A nanobody against an acyl carrier protein

One serine marks this site, the residue on which acyl carrier proteins hold their phosphopantetheine arm. Our target is the acyl carrier protein of Malacoplasma iowae, and around that serine it offers a largely helical surface of hydrophobic and acidic side chains. Every structure and outcome here is computed by a structure prediction model, and none is measured in a laboratory.

Target sequence: MNIKNDVIKIIKNELNIDLNEKKMGINFKEFGVDSLEIMELIIKIESEFDLSFPDDELLKLKTVNDLIGLIEQIKK

Starting nanobody: QVQLVETGGGLVQPGGSLRLSCTASGFTISSRWGTWYRQAPGKQRELVAVILPDGRVINYTDSVRGRFTISRDNTKNMVYLQMNSLKPEDTAVYYCNVQNVNSWGQGTQVTVSS

Modelled complex:
């Protein structure tokens, strides 16, 4: 299981966005993803990874790297 | 035993209003975000609105902004969708769900017809 690769695939499928290393650290708002689109992504990730994000961590997410790090933290 | 039941749909004229209710049973929703989705004939299910456990609304899909209001009553274990200024394009089956529930109710049909 490679969490990073799985997240990249989910984002491509759900948002039709191709990620590269440069985009992994850019704020979601800067490449046109609004808060409802982020929530759709979060819902899919909770289902795919069988996890539950805490509200306070979810509100702090700004980048794809943030999301990957939080998944890794929950799954450890 | 975990169930979500949507009610409040119906046939309404353009410009009308409906209030949908989502009743959860078999679990408590107070720590979970609530959602409303809709699915029009021949289309994919789309997310309409999301509400956090404390009642803050994250956002609405653009086509309903200013017309729909998501709300919740944690003491009654319910999520609501107030739909005002209804348009024919709002015609769909409406489904609620909540965070980390992997089952769906049957939905409630909303039909807006002139």
């Amino acid at each position: 299981m490679n969490i990073k690769n799985d997240v990249i695939k989910i984002i491509k499928n759900e948002l039709n966005i191709d990620l590269n290393e440069k985009k992994m650290g850019i704020n979601f708002k800067e490449f046109g993803v609004d808060s409802l689109e982020i929530m759709e992504l979060i819902i899919k990730i909770e289902s795919e990874f069988d996890l539950s994000f805490p509200d306070d961590e979810l509100l702090k997410l700004k980048t794809v790297n943030d999301l990957i790090g939080l998944i890794e933290q929950i799954k450890k | 035993q975990v169930q979500l039941v949507e009610t409040g749909g119906g046939l309404v004229q353009p410009g009308g209003s409906l209030r949908l209710s989502c009743t959860a049973s078999g679990f408590t929703i107070s720590s979970r975000w609530g959602t409303w989705y809709r699915q029009a004939p021949g289309k994919q299910r789309e997310l309409v609105a999301v509400i956090l456990p404390d009642g803050r609304v994250i956002n609405y899909t653009d086509s309903v902004r200013g017309r729909f209001t998501i709300s919740r009553d944690n003491t009654k274990n319910m999520v609501y969708l107030q739909m005002n200024s209804l348009k024919p394009e709002d015609t769909a089956v409406y489904y609620c769900n909540v965070q980390n529930v992997n089952s769906w109710g049957q939905g409630t049909q909303v039909t807006v017809s002139s």

Numbering runs sequentially along each chain and follows no antibody scheme. At the start, the binder's Trp33, Leu47, Val50 and Ile58 cover a stretch of the target that includes Leu36, Met39 and Ile43, while CDR3 hydrogen-bonds to target Glu46, Ser52 and Phe53. All edits are in the binder, and each candidate is made from, and compared with, the best design so far, the incumbent.

What is the verdict on Asn59Val?

Result: Neutral, by prediction. This CDR2 asparagine hydrogen-bonds to target Ser35 and rests against Leu36. Valine gives up the bond but touches both residues and Met39 too, so the gain and loss may cancel. The starting design stays.

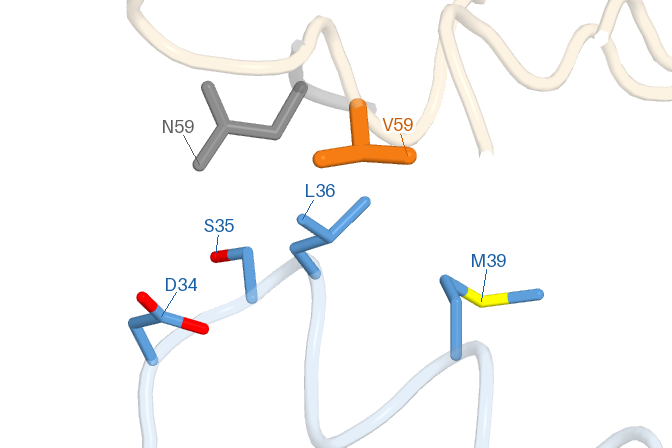
Asn59Val beside target Ser35, Leu36 and Met39, with the old side chain gray, the new one orange and the target's residues blue. Each close-up shows one of several predicted models, with close polar atoms joined by dashes; a bond that most other predictions lack is treated as absent in the text.

How do Val50Arg and Gln99Trp together affect affinity?

Result: Predicted affinity decreases, and the model cannot place the binder with confidence. Val50 in CDR2 lies against target Met39, an awkward neighbor for a charge. Gln99 in CDR3 hydrogen-bonds to target Glu46, Ser52 and the Phe53 backbone, a network tryptophan is unlikely to reproduce. Either edit could be responsible, and neither is kept.

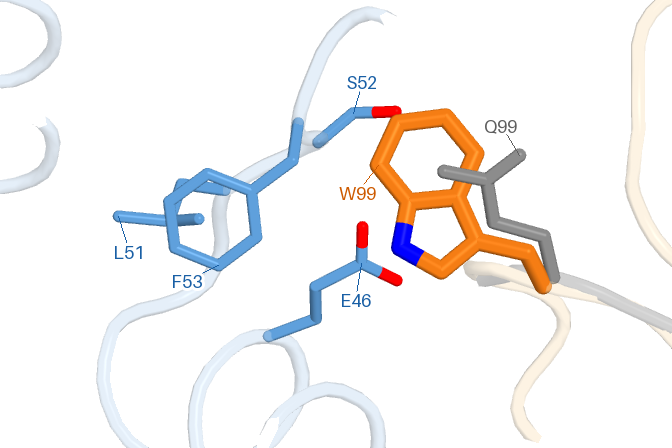
Gln99Trp, laid onto the incumbent's pose, near target Glu46, Ser52 and Phe53.

Does the candidate with Trp33Tyr and Asn102Arg outperform the incumbent?

Result: Yes, it is predicted to bind far better. In CDR1, tyrosine loses tryptophan's contact with target Ile42 but keeps Met39, Ile43, Glu46 and Leu58, and adds a hydrogen bond to Glu46. In CDR3, where asparagine had no steady partner, arginine forms a salt bridge with target Asp50. Both suit an acidic surface, though we cannot divide the credit. This becomes the incumbent.

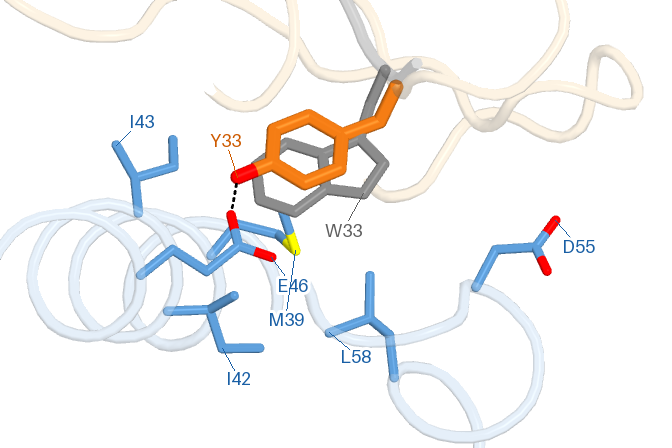
Trp33Tyr among target Met39, Ile42, Ile43, Glu46 and Leu58.

Do Val50Ile and Arg102Gln make a weaker or stronger partner?

Result: Weaker, the model suggests. Val50 now touches target Leu36 and Met39, whereas isoleucine touches only Met39. Neutral glutamine loses the salt bridge to target Asp50 and merely grazes Ser47, and binder Ile58 stops packing against target Ser35. The missing charge is a plausible cause, but it is not tested alone. The incumbent holds.

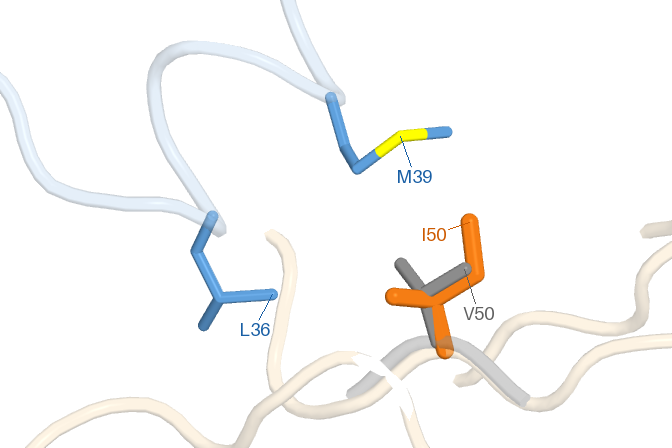
Val50Ile next to target Leu36 and Met39.

Is a candidate with Arg56Gln and Ile58Tyr worth synthesizing for tighter binding?

Result: Probably not; computed binding looks unchanged. Position 56 in CDR2 only brushes target Leu59 with either side chain. Tyrosine at 58 keeps contact with target Ser35 and Met39 and reaches Leu59, but the backbone hydrogen bond to Ser35 goes. Binder Leu47 also gains target Met39. More contact need not mean a better design, and both edits are dropped.

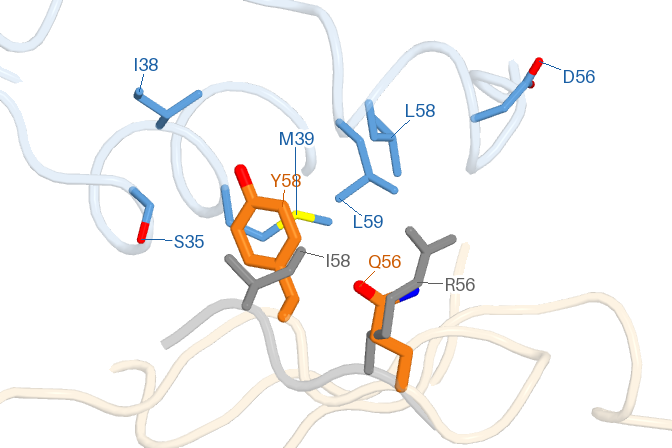
Arg56Gln and Ile58Tyr near target Ser35, Met39, Asp56 and Leu59.

Would Leu52Gly disrupt binding?

Result: Yes, severely, in the prediction. This CDR2 leucine leans on target Leu59, and with glycine no reliable pose emerges. Glycine removes the hydrophobic contact and may also loosen the loop. Leucine stays.

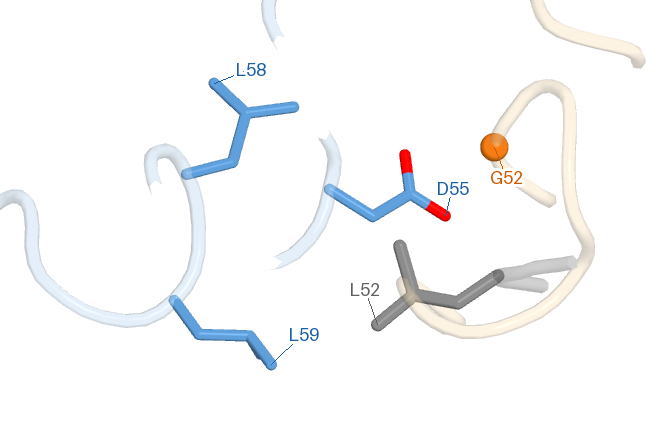
Leu52Gly facing target Asp55, Leu58 and Leu59.

What is the verdict on Gln99Val with Arg102Phe?

Result: Strongly detrimental, as modelled, with no convincing complex. Valine's side chain cannot replace glutamine's hydrogen bonds to target Glu46 and the Phe53 backbone, and phenylalanine cannot form a salt bridge with Asp50. CDR3 probably needs at least one of these polar anchors. Both edits are discarded.

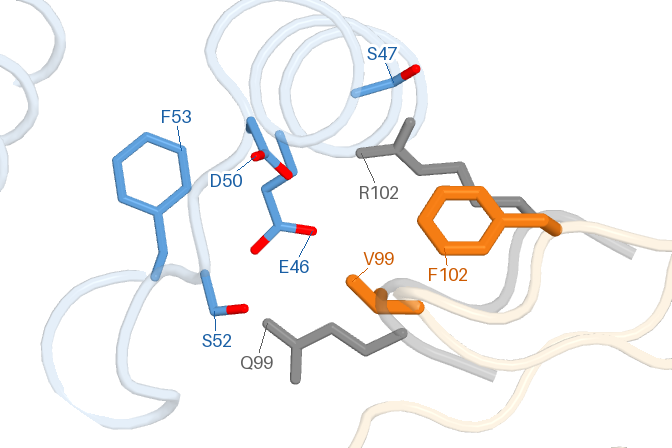
Gln99Val and Arg102Phe, laid onto the incumbent's pose, near target Glu46, Asp50 and Phe53.

What do Asn59Leu and Asn100Gly do to affinity?

Result: Predicted affinity increases. Leucine trades the hydrogen bond to target Ser35 for packing against Ser35, Leu36 and Met39. Glycine in CDR3 gives up a hydrogen bond to target Ser52 and scarcely touches it.

The neighbors shift too. The binder's framework Leu47 gains target Met39 and Ile43, and binder Gln99 settles against target Ser52. Binder Ile58 loses its packing on target Ser35 and Met39, while binder Asp62 moves away from the like charge of target Asp34. Valine at 59 reached the same three residues without a gain, so the benefit may come from leucine's shape, from glycine, or from both. Both carry forward.

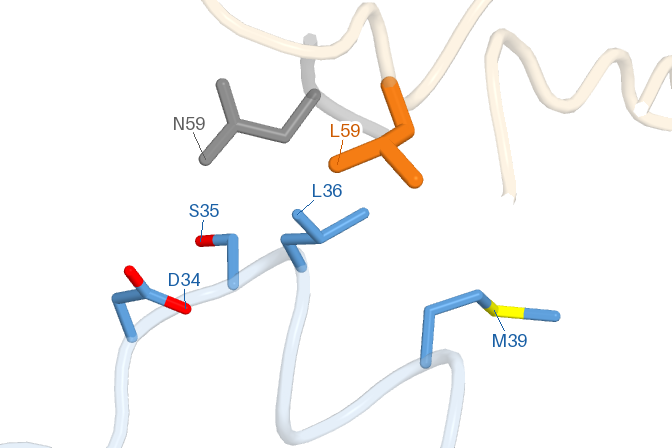
Asn59Leu against target Ser35, Leu36 and Met39.

Does the candidate with Gln99Lys and Gly100Val outperform the incumbent?

Result: No, it is expected to bind far worse, and its placement is uncertain. Lysine might seem to suit target Glu46, but it may lack the geometry to bond to the Phe53 backbone as well. Valine adds branched bulk where glycine hardly meets target Ser52. We cannot separate the two effects, and the incumbent stands.

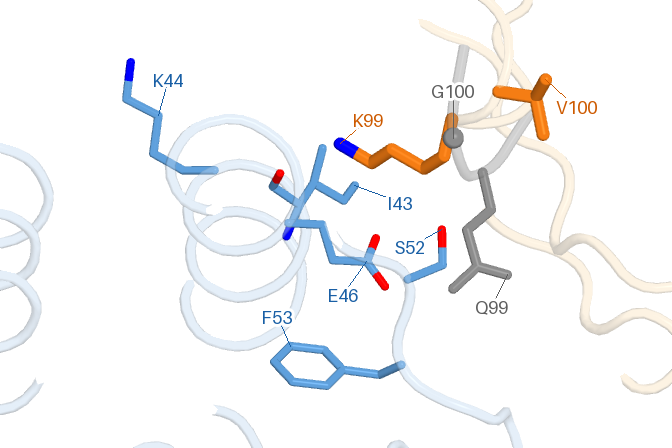
Gln99Lys and Gly100Val, laid onto the incumbent's pose, near target Glu46, Ser52 and Phe53.

Is the candidate with Thr35Trp and Leu59His a weaker or stronger partner?

Result: Much weaker, it appears from the model, which settles on no trustworthy pose. Thr35 in CDR1 only skims target Ile43, but that does not guarantee room for tryptophan. Histidine puts a polar ring where leucine fits against target Ser35, Leu36 and Met39. Crowding at either position is possible, and neither edit survives.

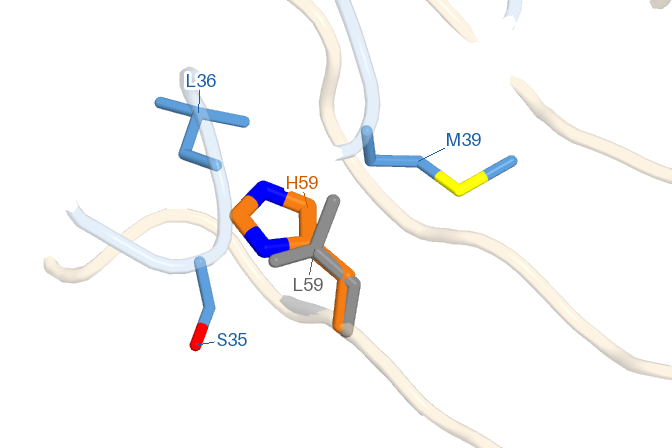
Leu59His, laid onto the incumbent's pose, beside target Ser35, Leu36 and Met39.

Is Pro53Ser worth synthesizing for tighter binding?

Result: Yes, likely worth it, since predicted binding improves. Proline in CDR2 simply rests on target Asp55. Serine supplies a hydroxyl and the backbone NH that proline lacks, and hydrogen-bonds to Asp55 through both side chain and backbone. Binder Leu52 now touches that aspartate too. These gains seem to outweigh the approach of binder Asp54 to the same negative charge. This is the new incumbent.

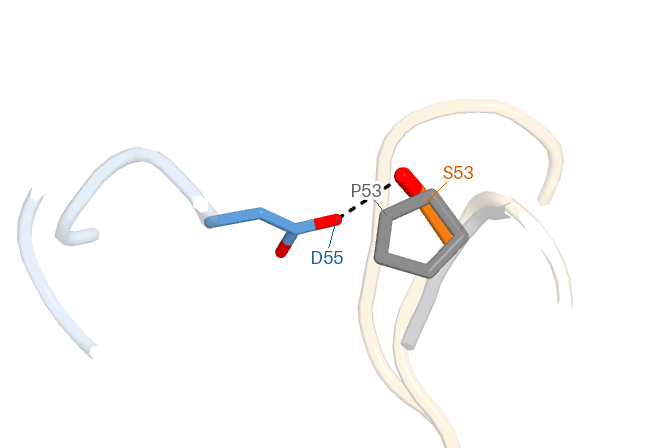
Pro53Ser next to target Asp55.

Would Leu52Glu disrupt binding?

Result: Yes, modelled binding is badly disrupted. Leucine packs against target Asp55 and Leu59; glutamate loses that packing and brings a like charge close to Asp55. Binder Asp54 moves away from that aspartate, and binder Leu59 loses target Ser35. Since glycine also fares badly here, lost packing probably matters alongside repulsion. Leucine is retained.

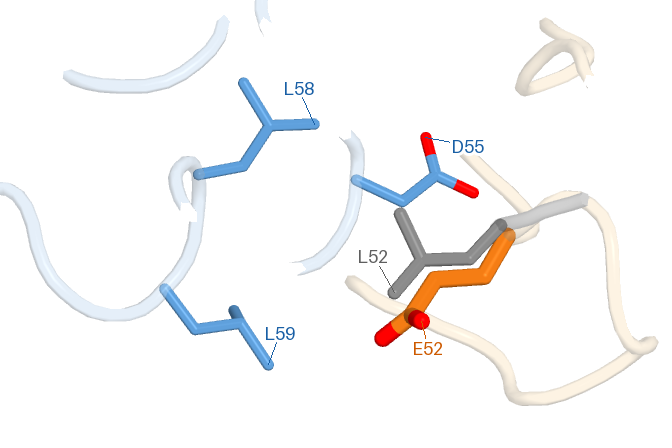
Leu52Glu facing target Asp55, Leu58 and Leu59.

What is the verdict on Ser53Arg with Gly100Lys?

Result: Predicted to be strongly detrimental. Arginine keeps the backbone hydrogen bond to target Asp55, adds a salt bridge to it and bonds to the Phe53 backbone. Lysine lies along target Asp50, Leu51 and Ser52 and forms a salt bridge with Asp50. Binder Arg102, however, loses its hold on target Ser47 and the Glu46 backbone. The two CDR3 charges may compete, but the contacts do not explain so large a fall. Nothing carries forward.

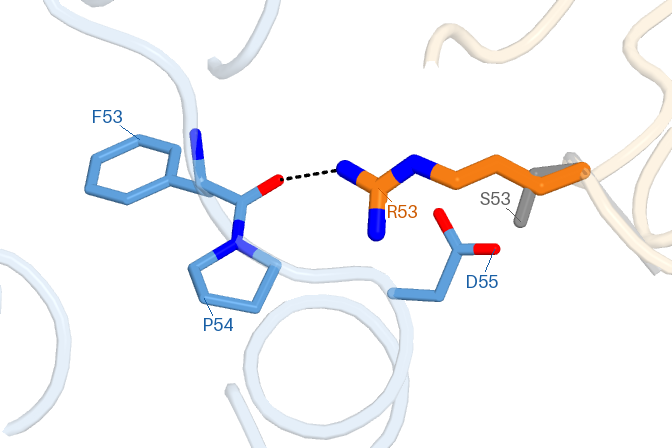
Ser53Arg near target Phe53, Pro54 and Asp55.

How do Leu59Phe and Gly100Ser affect affinity?

Result: Computed affinity decreases. Phenylalanine keeps target Ser35 and Leu36 but misses Met39, while serine restores a hydrogen bond to target Ser52. Binder Leu47 loses target Glu40, and binder Arg102 again lets go of target Ser47 and the Glu46 backbone. That recurrence hints that a side chain at 100 can disturb Arg102, though neither candidate isolates it. The incumbent remains.

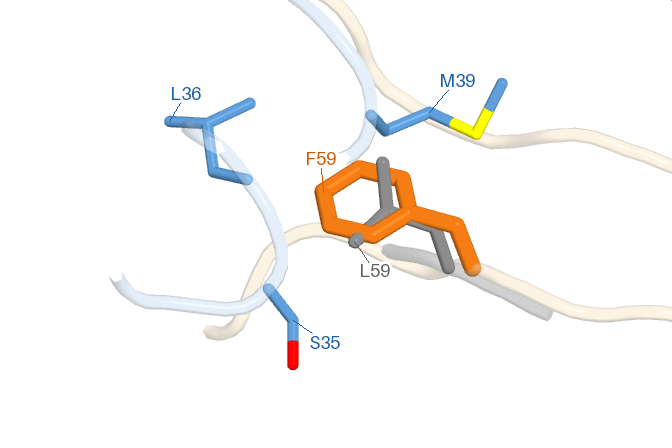
Leu59Phe beside target Ser35, Leu36 and Met39.

Does the Tyr33Ser candidate outperform the incumbent?

Result: No, it underperforms by a wide margin in the prediction, with no dependable pose. Tyrosine spans target Met39, Ile43, Glu46 and Leu58 and hydrogen-bonds to Glu46. Serine keeps a hydroxyl but presumably lacks the reach and surface to do either job. Tyrosine stays.

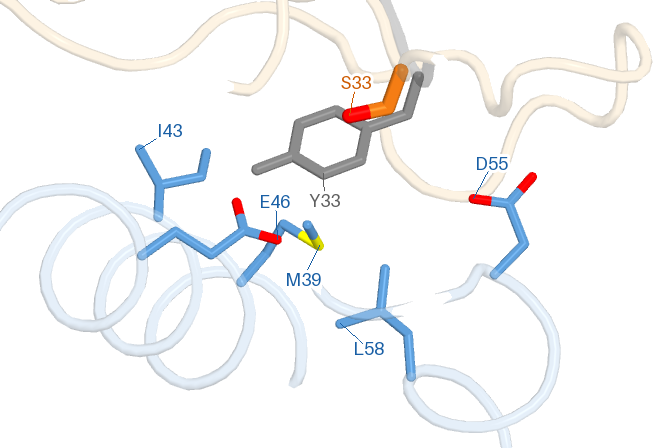
Tyr33Ser among target Met39, Ile43, Glu46 and Leu58.

Do Leu52Ser and Ile58Met make a weaker or stronger partner?

Result: Weaker, by prediction. Serine loses target Leu59 and only grazes Asp55. Isoleucine at 58 has faint contact with target Met39 and Leu59, and methionine has no steady contact at all. Binder Leu47 loses target Met39 and Ile43, and although binder Asp54 leaves target Asp55, binder Asp62 returns toward target Asp34. The outcome fits a need for leucine at 52, though methionine may contribute. Both edits are set aside.

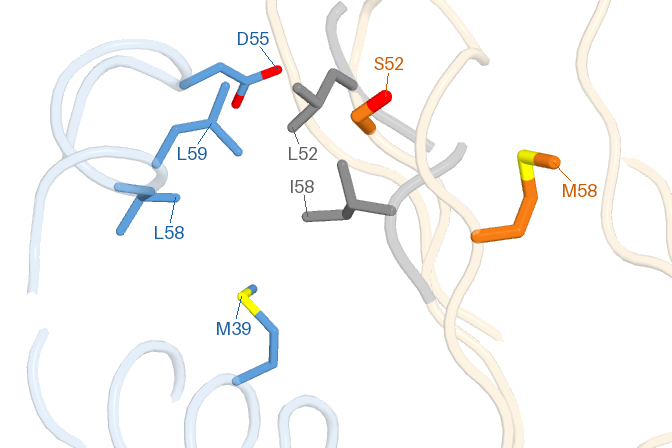
Leu52Ser and Ile58Met near target Met39, Asp55 and Leu59.

The best design overall therefore carries Trp33Tyr, Pro53Ser, Asn59Leu, Asn100Gly and Asn102Arg. Its interface is modelled with confidence, and it is predicted to bind far better than the start.

Final nanobody: QVQLVETGGGLVQPGGSLRLSCTASGFTISSRYGTWYRQAPGKQRELVAVILSDGRVILYTDSVRGRFTISRDNTKNMVYLQMNSLKPEDTAVYYCNVQGVRSWGQGTQVTVSS

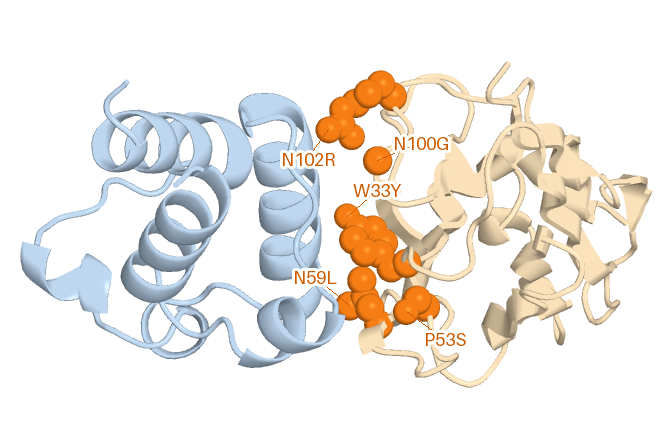
The whole final complex, with the target pale blue, the binder pale orange and the side chains that differ from the start as orange spheres.

So what does this target want? The predictions favor hydrophobic cover over its Leu36, Met39 and Ile43, supplied by binder Leu47, Val50 and Leu59, with an aromatic ring at 33, preferably a tyrosine that also bonds to target Glu46. They favor leucine at binder position 52, against target Leu59.

Around that core, they favor well-placed polar partners: binder Ser53 for target Asp55, binder Gln99 for target Glu46 and the Phe53 backbone, and binder Arg102 for target Asp50, with glycine at 100. Binder Arg56 pairs with target Asp56 in the final model, though an earlier candidate tolerates replacing it along with Ile58.

The predictions argue against shrinking 33 or 52 and against an acid at 52. Less certainly, because those edits come in pairs, they disfavor replacing Gln99 or Arg102 and putting rings at 59. They also warn against adding positive charge just because the target is acidic, since a candidate can gain salt bridges and still fare far worse.